# Mutating a minibinder against a NIPSNAP domain protein

A glutamate projects from a helix of the target, a NIPSNAP domain-containing protein from Burkholderiales, with a small nonpolar patch and an arginine close by. A 69-residue minibinder is modelled against this site. All the complexes here are computed, and the binding outcomes drawn from them are predictions, not measurements.

Target sequence: MIIDQRTYTIPTGLLRDFLSLYATEGRAVQIEHLGPCHGYYTTEVGELNQVVHLWAYEDMADREARRNALEADPRWLAYRRKAAAAGHVIRQSNALLKQVDFDVFTSE

Starting binder: SMEEEMARLLVKYRGFRDEAQARDFIKLLRKQHGGDEAAFRASMKRMAEAIAVRNGSEEARELLRKYFN

Backbone model:
């Protein structure tokens, strides 16, 4: 299992507007293609005005297929155009994480 | 029903925790389509087709035959 941890930086004052537009126009389409979000957070301390959200995939091929389908969806493209026009995301980054299987380390 | 059968597929193949979570998502999806039943059914069909093809799921193929011909 691979986790895609995504971090968006949003201009000060626009976080609520970003979350509202995402919740009403983007979230269901994203879940249709990627499955349930593994967690969706805002930063409370540290670098403020960020969202951190996690998406689980079986492997890299699964991630590629599902993200390609999402990025080709006209509903997702329409949402992305609105968010871009509003300047909601000024920077984004990700980290692709592998799940640790502790049983590998404790088996005899 | 089609929605109940889809909820089971979403749990089995799309990482949903349980059928309650999958049903909540189907409800959200219907709400986002704003009463456009054809668009909602198209979303359900797309999900079943993806499961049938990518996971080789006979259950998804049966759902498609039963509800989408």
């Amino acid at each position: 299992m691979i986790i895609d941890q995504r971090t968006y930086t949003i201009p000060t004052g626009l976080l609520r507007d970003f979350l509202s537009l995402y919740a009403t126009e983007g979230r269901a389409v994203q879940i249709e293609h990627l499955g349930p979000c593994h967690g969706y957070y805002t930063t409370e301390v540290g670098e403020l005005n960020q969202v951190v959200h996690l998406w689980a995939y079986e492997d890299m091929a699964d991630r590629e297929a599902r993200r390609n389908a999402l990025e080709a969806d006209p509903r997702w493209l329409a949402y992305r155009r609105k968010a871009a026009a509003a300047g909601h995301v000024i920077r984004q980054s990700n980290a692709l994480l592998k799940q640790v299987d502790f049983d590998v380390f404790t088996s005899e | 029903s089609m929605e109940e059968e889809m909820a089971r597929l979403l749990v089995k193949y799309r990482g949903f925790r349980d059928e309650a979570q999958a049903r909540d998502f189907i409800k959200l999806l219907r709400k986002q389509h704003g009463g456009d039943e054809a668009a909602f059914r198209a979303s359900m069909k797309r999900m079943a087709e993806a499961i049938a093809v990518r996971n080789g799921s006979e259950e998804a193929r049966e759902l498609l035959r039963k509800y989408f011909n």

That glutamate is target E32. From helix 3 of the binder, R46 forms a salt bridge with it, S43 hydrogen-bonds to it and M47 rests against it. Binder F16, in a loop, joins F25 and L28 of helix 2 in covering target A28, I31 and P36. Each mutant is compared with the incumbent, the best design so far.

## Q21L and R46Y

Binder Q21, in helix 2, grazes target P36, while R46 pairs with target E32 near target R75. Set against the incumbent, the mutant is predicted to bind far worse. It has no reliable pose. Losing the salt bridge is a plausible cause, but the two mutations cannot be separated.

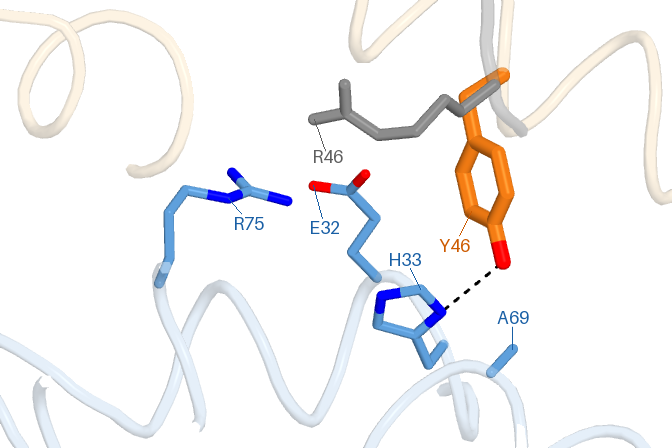
R46Y beside target E32, H33, A69 and R75, with the old side chain gray, the new one orange and target residues blue. Dashes in these pictures mark polar contacts in a single prediction; the description keeps to bonds found in a majority of the models.

## F16Y and Q32I

Binder F16 lies against target I31 and P36. Binder Q32, in helix 2, touches target A28 and hydrogen-bonds to the backbone of E25 and A28. With both mutations in place, the binder is expected to hold far more loosely. No convincing complex emerges. Isoleucine cannot make glutamine's hydrogen bonds, and tyrosine's hydroxyl needs room, so either could be responsible.

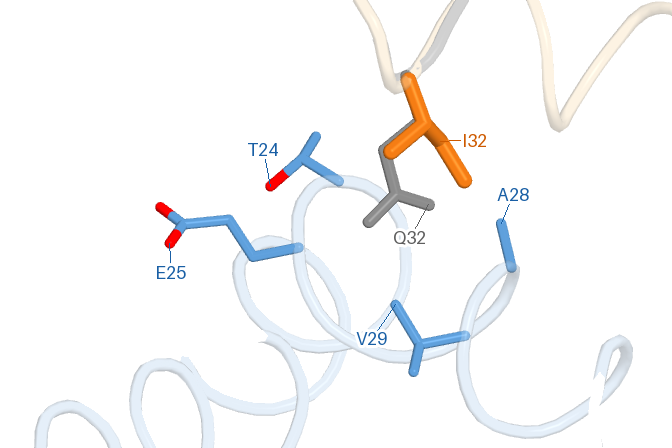
Q32I laid onto the earlier design's pose, near target T24, E25, A28 and V29.

## F16H and F25W

Binder F16 covers target I31 and P36, and binder F25 spans target A28, I31 and E32. In predicted binding, the advantage goes to the incumbent by a wide margin. The mutant's placement is uncertain. A more polar histidine, a bulkier tryptophan or both may disturb the fit around I31.

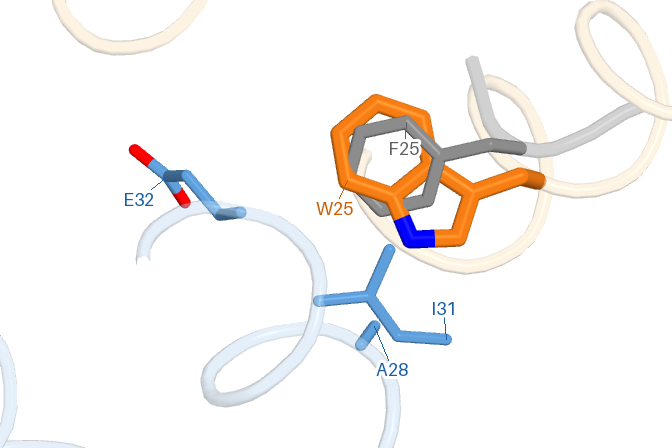
F25W with target A28, I31 and E32.

## N55K

Binder N55, in helix 3, has no lasting contact with the target. For predicted binding, N55K is highly beneficial, and this mutant becomes the incumbent. K55 forms a salt bridge with E58 in a target loop, and binder R14 gains hydrogen bonds to the backbone of target E32 and H33. Lysine probably supplies the reach and charge that asparagine lacks, and the new tether may help settle the binder's loop.

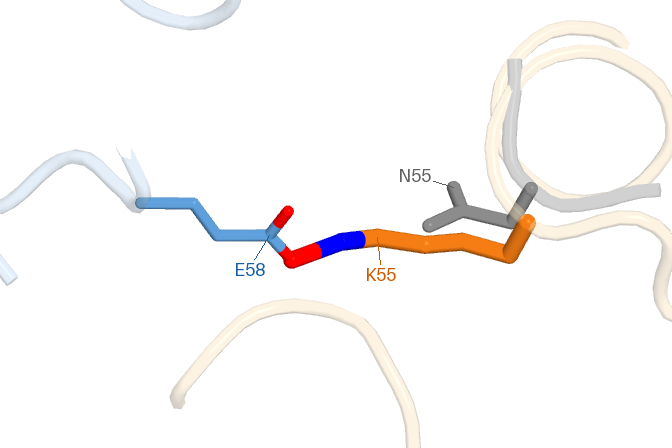
N55K with target E58.

## E49V

Binder E49, also in helix 3, makes no consistent contact with the target. Compared with the incumbent, the mutant's computed binding is about the same. V49 stays clear of the target too, which probably explains the tie. The incumbent is unchanged.

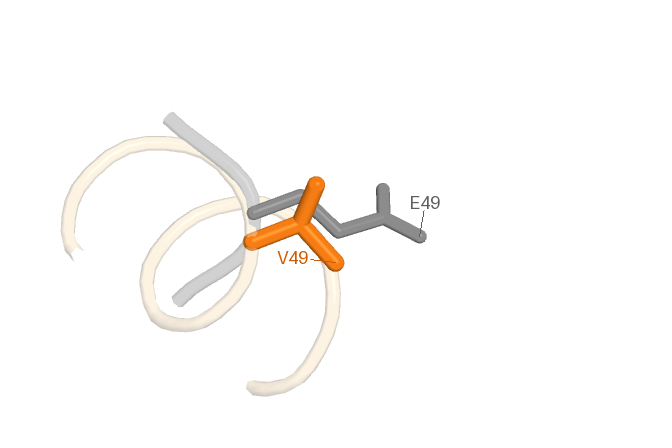
E49V, with no target residue close enough to draw.

## R14H and L29V

Binder R14 reaches from its loop to the backbone of target E32 and H33, near target R66. Binder L29, in helix 2, brushes target A28, E32 and R75. Once both are mutated, modelled binding is much looser.

H14 keeps the E32 hydrogen bond and leans on target G35, but loses the bond to target H33, while V29 makes no steady contact. Binder Q32 loses its bond to target E25 and its packing against A28, and the binder's own H33 loses its bond to target R75. The shorter side chains may together unsettle both the loop and helix 2.

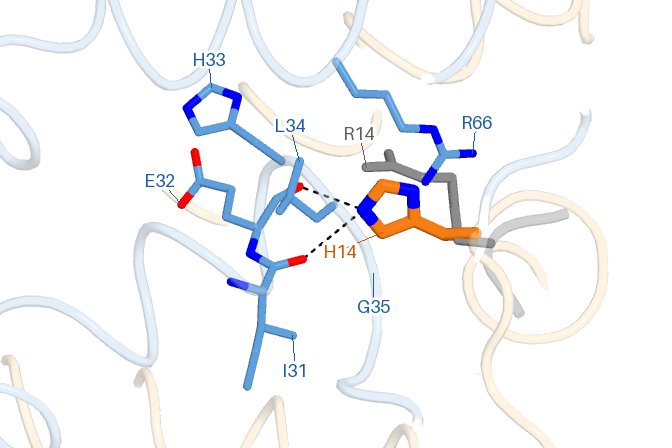
R14H beside target I31 through G35 and R66.

## H33V and E49V

Binder H33, in helix 2, rests against target R75 and hydrogen-bonds to it, whereas E49 has no regular partner on the target. The predicted advantage goes to the mutant, and both mutations are carried forward.

Neither valine holds a contact with the target. Since E49V alone is neutral, H33V probably accounts for the gain, although the contacts do not explain why giving up a hydrogen bond helps.

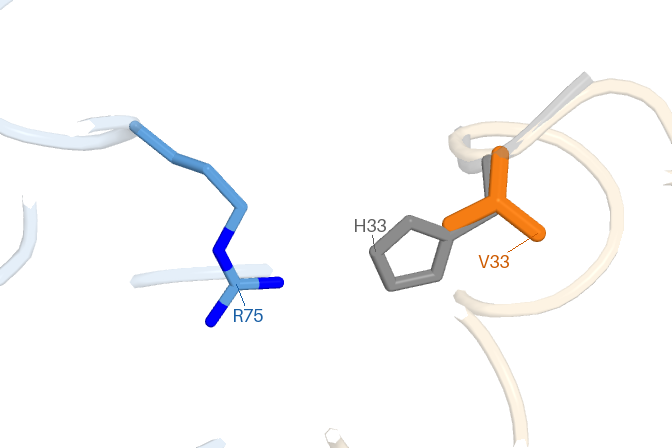
H33V with target R75.

## S43H

Binder S43 hydrogen-bonds to target E32 and R75. S43H is predicted to be strongly detrimental to binding. H43 presses against both residues but bonds only to E32, and binder F25 loses its packing on target A28. A small hydroxyl seems to fit beside this charged pair in a way that a ring cannot.

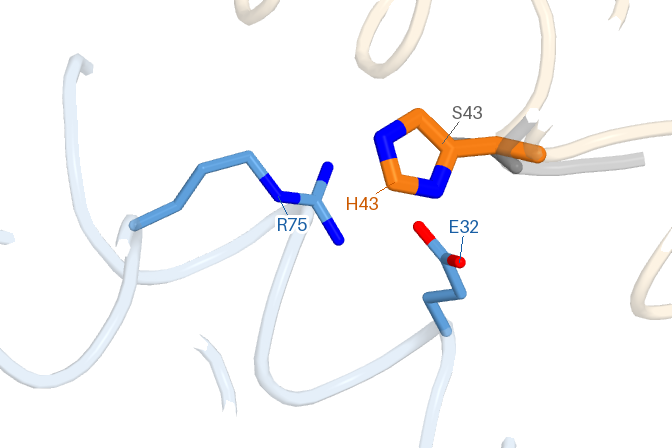
S43H with target E32 and R75.

## R46P

Binder R46 makes the salt bridge to target E32, close to the like charge of target R75. Against the incumbent, the mutant's predicted binding is far inferior. No dependable pose is found. Proline removes the charge and lacks the backbone NH that a helix uses for hydrogen bonding, so it may distort helix 3 as well.

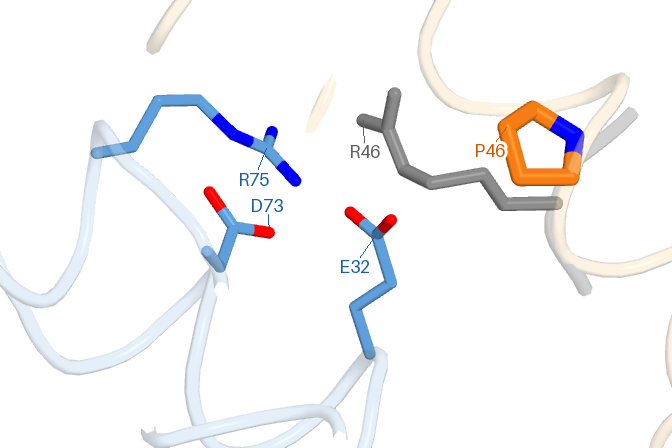
R46P near target E32, D73 and R75.

## F16R and R54M

Binder F16 sits on target I31 and P36, while R54, in helix 3, only skims target A65 in this incumbent. With the pair introduced, the binder is expected to grip far more weakly. It cannot be placed with confidence. A long, charged side chain may suit the nonpolar patch poorly, but R54M could also contribute.

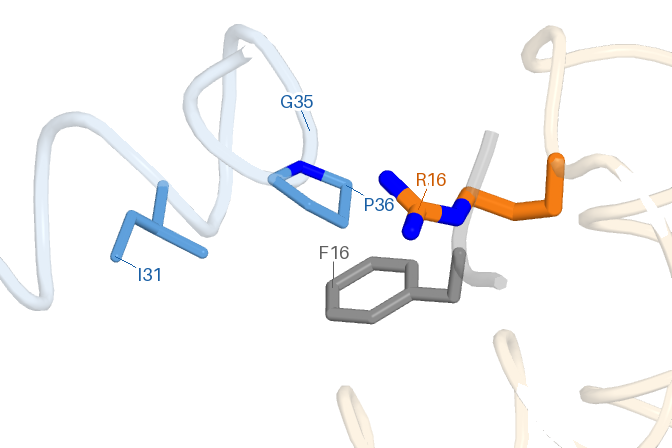
F16R with target I31, G35 and P36.

## F16D

Here the only mutation is at binder F16, whose ring covers target I31 and P36. In predicted binding, mutant and incumbent roughly tie, and F16 is retained.

D16 keeps P36 but gives up I31. Binder R14 trades its backbone hydrogen bond at target H33 for one at I31, settles against G35 and moves away from the positive R66. Binder Q21 also closes onto target P36. These adjustments may compensate for the missing ring.

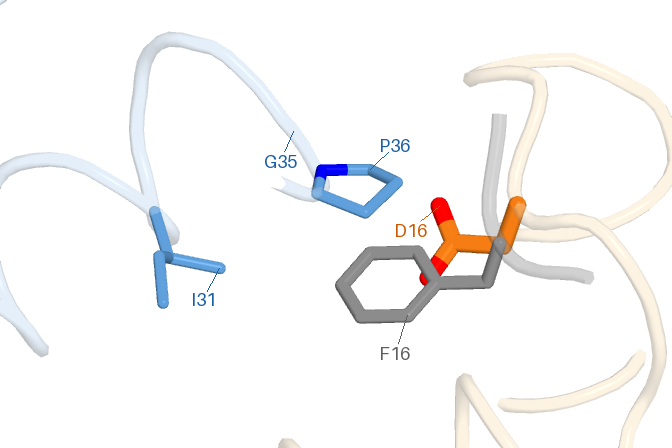
F16D with target I31, G35 and P36.

## R14I and R46W

Binder R14 bonds to the backbone of target E32 and H33, and R46 pairs with the E32 side chain. For computed binding, the combination is severely detrimental. The mutant yields no trustworthy pose. Each arginine lies near a positive target residue, but any relief from repulsion is probably outweighed by lost polar contacts or poor fit.

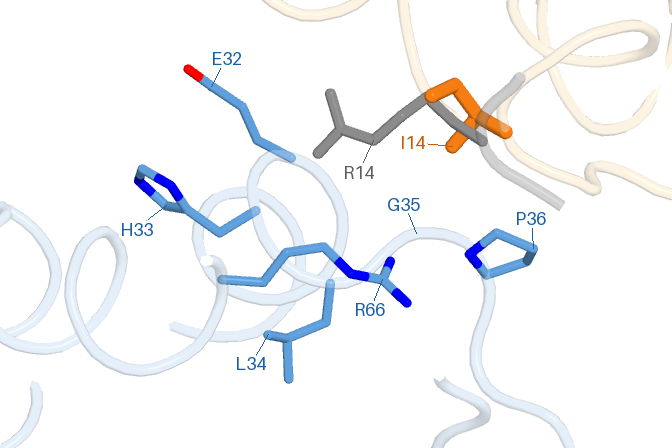
R14I beside target E32 through P36 and R66.

## F16I

The binder's F16, against target I31 and P36, becomes another nonpolar residue. Set beside the incumbent, this mutant is predicted to bind far worse. Its position on the target is unresolved. Because aspartate is tolerated here, hydrophobicity alone cannot be the rule. Isoleucine's branch next to the backbone may be awkward for the loop.

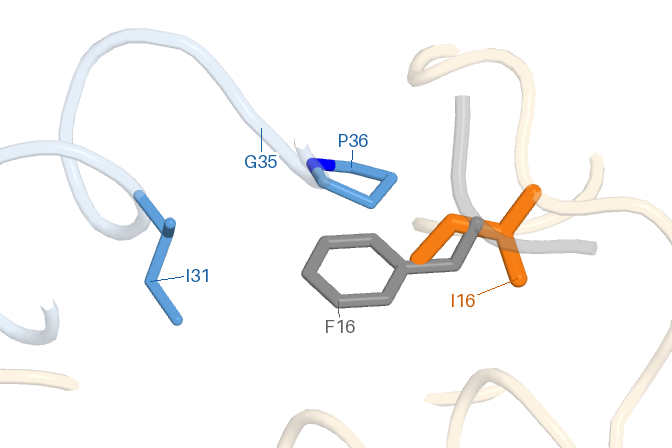
F16I with target I31, G35 and P36.

## S43T

Binder S43, hydrogen-bonded to target E32 and R75, keeps its hydroxyl and gains a methyl group. With threonine in place, modelled binding is much weaker. T43 makes only glancing contact with either residue, and the hydrogen bonds are gone. The methyl probably keeps the hydroxyl from pointing toward its partners.

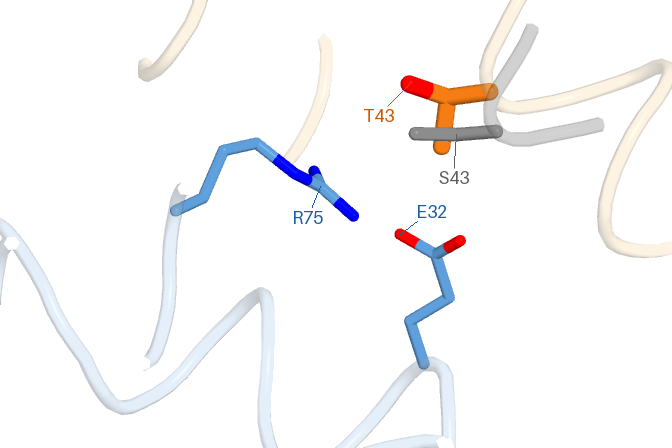
S43T with target E32 and R75.

## F16E

Glutamate replaces binder F16 over target I31 and P36. Predicted binding heavily favors the incumbent.

E16 retains P36. Binder F25 moves off target A28 and E32 and onto G35, binder L28 and L29 meet target I31, and R14 loses its bond to target H33. The binder appears to slide. Aspartate carries the same charge without this penalty, so glutamate's extra length is the likelier problem.

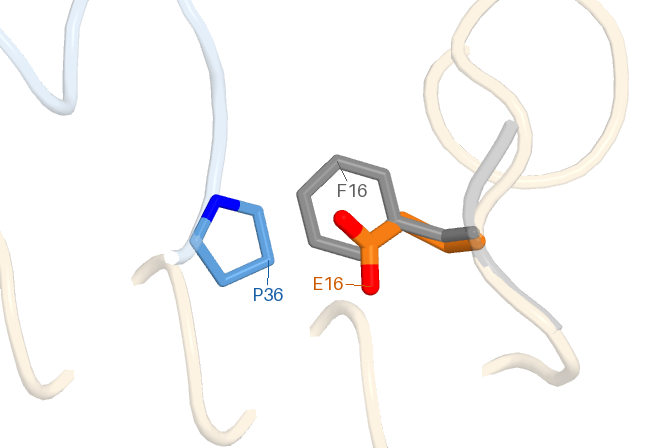
F16E near target P36, with the old binder laid onto the new pose.

## L28I

Binder L28 rests on target A28. For predicted binding, L28I is detrimental. I28 only brushes target R27 and A28. The two side chains are isomers, so shape is the likely reason: branching nearer the backbone seems to put less of the side chain against the small alanine.

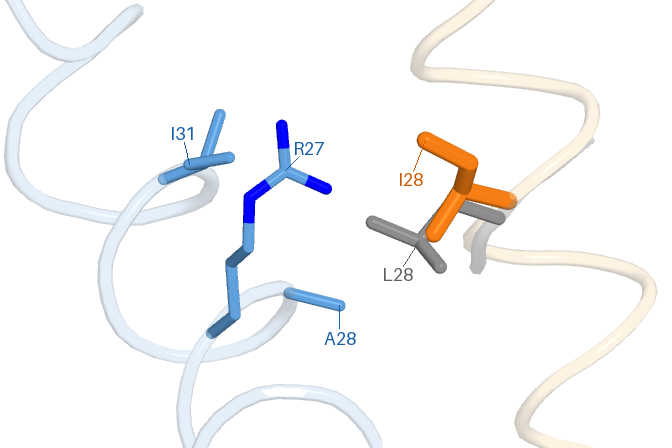
L28I with target R27, A28 and I31.

## Q32S

In this incumbent, binder Q32 lies against target A28 without the backbone hydrogen bonds it makes in the starting design. Compared with the incumbent, the mutant has superior predicted binding, and Q32S is carried forward.

S32 scarcely reaches A28, but binder L28 gains packing against target R27. The smaller residue may let this part of helix 2 sit closer.

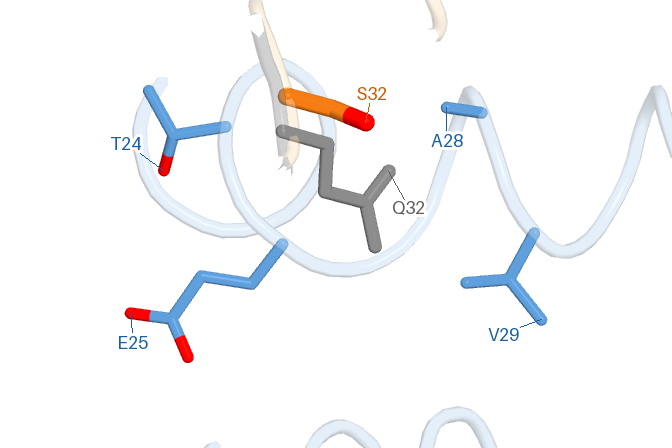
Q32S near target T24, E25, A28 and V29.

## L29E and R54V

Binder L29 lightly touches target A28 and E32, and binder R54 now rests on target A65. Once both are replaced, the binder is expected to hold far more loosely. No clear binding arrangement emerges. Glutamate could repel target E32, and valine may fall short of A65, but neither mutation is tested alone.

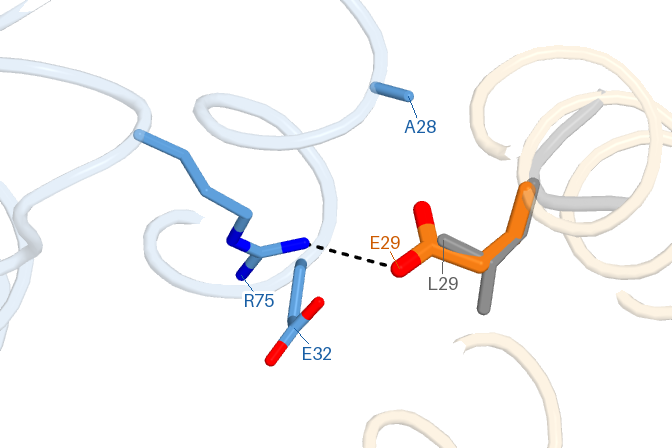
L29E with target A28, E32 and R75.

## S43R

Binder S43 links target E32 and R75 through hydrogen bonds. In computed binding, the incumbent has a large advantage. R43 loses those bonds and lies against the like-charged R75. Binder F25 comes off target A28, and binder R46 is no longer close to R75. Repulsion may contribute, but the histidine and threonine results suggest that size and geometry are the shared problem.

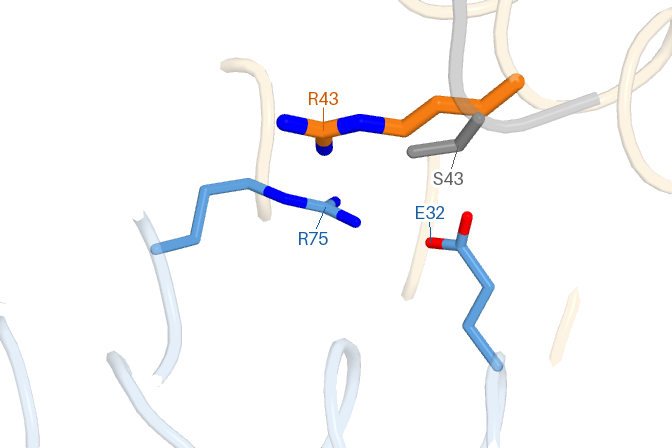
S43R with target E32 and R75.

## The design with Q32S, H33V, E49V and N55K

The best design overall carries these four mutations and is predicted to bind far better than the starting binder, with a confidently modelled interface.

Final binder: SMEEEMARLLVKYRGFRDEAQARDFIKLLRKSVGGDEAAFRASMKRMAVAIAVRKGSEEARELLRKYFN

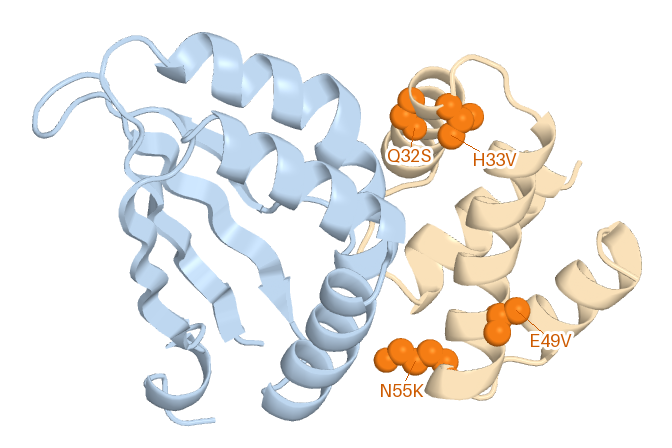
The whole final complex, with the target pale blue, the binder pale orange and side chains that differ from the start as orange spheres.

## What this target wants from a binder

The predictions favor a binder that surrounds target E32. That means serine at binder position 43 to link it with target R75, arginine at 46 for the salt bridge, methionine at 47 for packing and arginine at 14 to bond with the target backbone. Serine has the clearest support, since every replacement tried fares far worse on its own. The evidence for the arginines comes from paired mutations and a proline, and M47 is never varied. Lysine at 55, reaching target E58, gives the largest predicted gain.

Over the target's nonpolar patch, the favored binder keeps phenylalanine at 16 and 25 and leucine at 28, with Q21 on target P36 and R54 on target A65. Position 16 also tolerates aspartate, but not glutamate or isoleucine. Smaller residues are favored in helix 2, serine at 32 and probably valine at 33, while glutamate and valine serve about equally at 49.

The predictions argue against enlarging position 43, placing proline at 46 or removing the arginines around target E32. They also counsel care with apparently conservative mutations: S43T and L28I each add a branch beside the backbone, and each weakens predicted binding.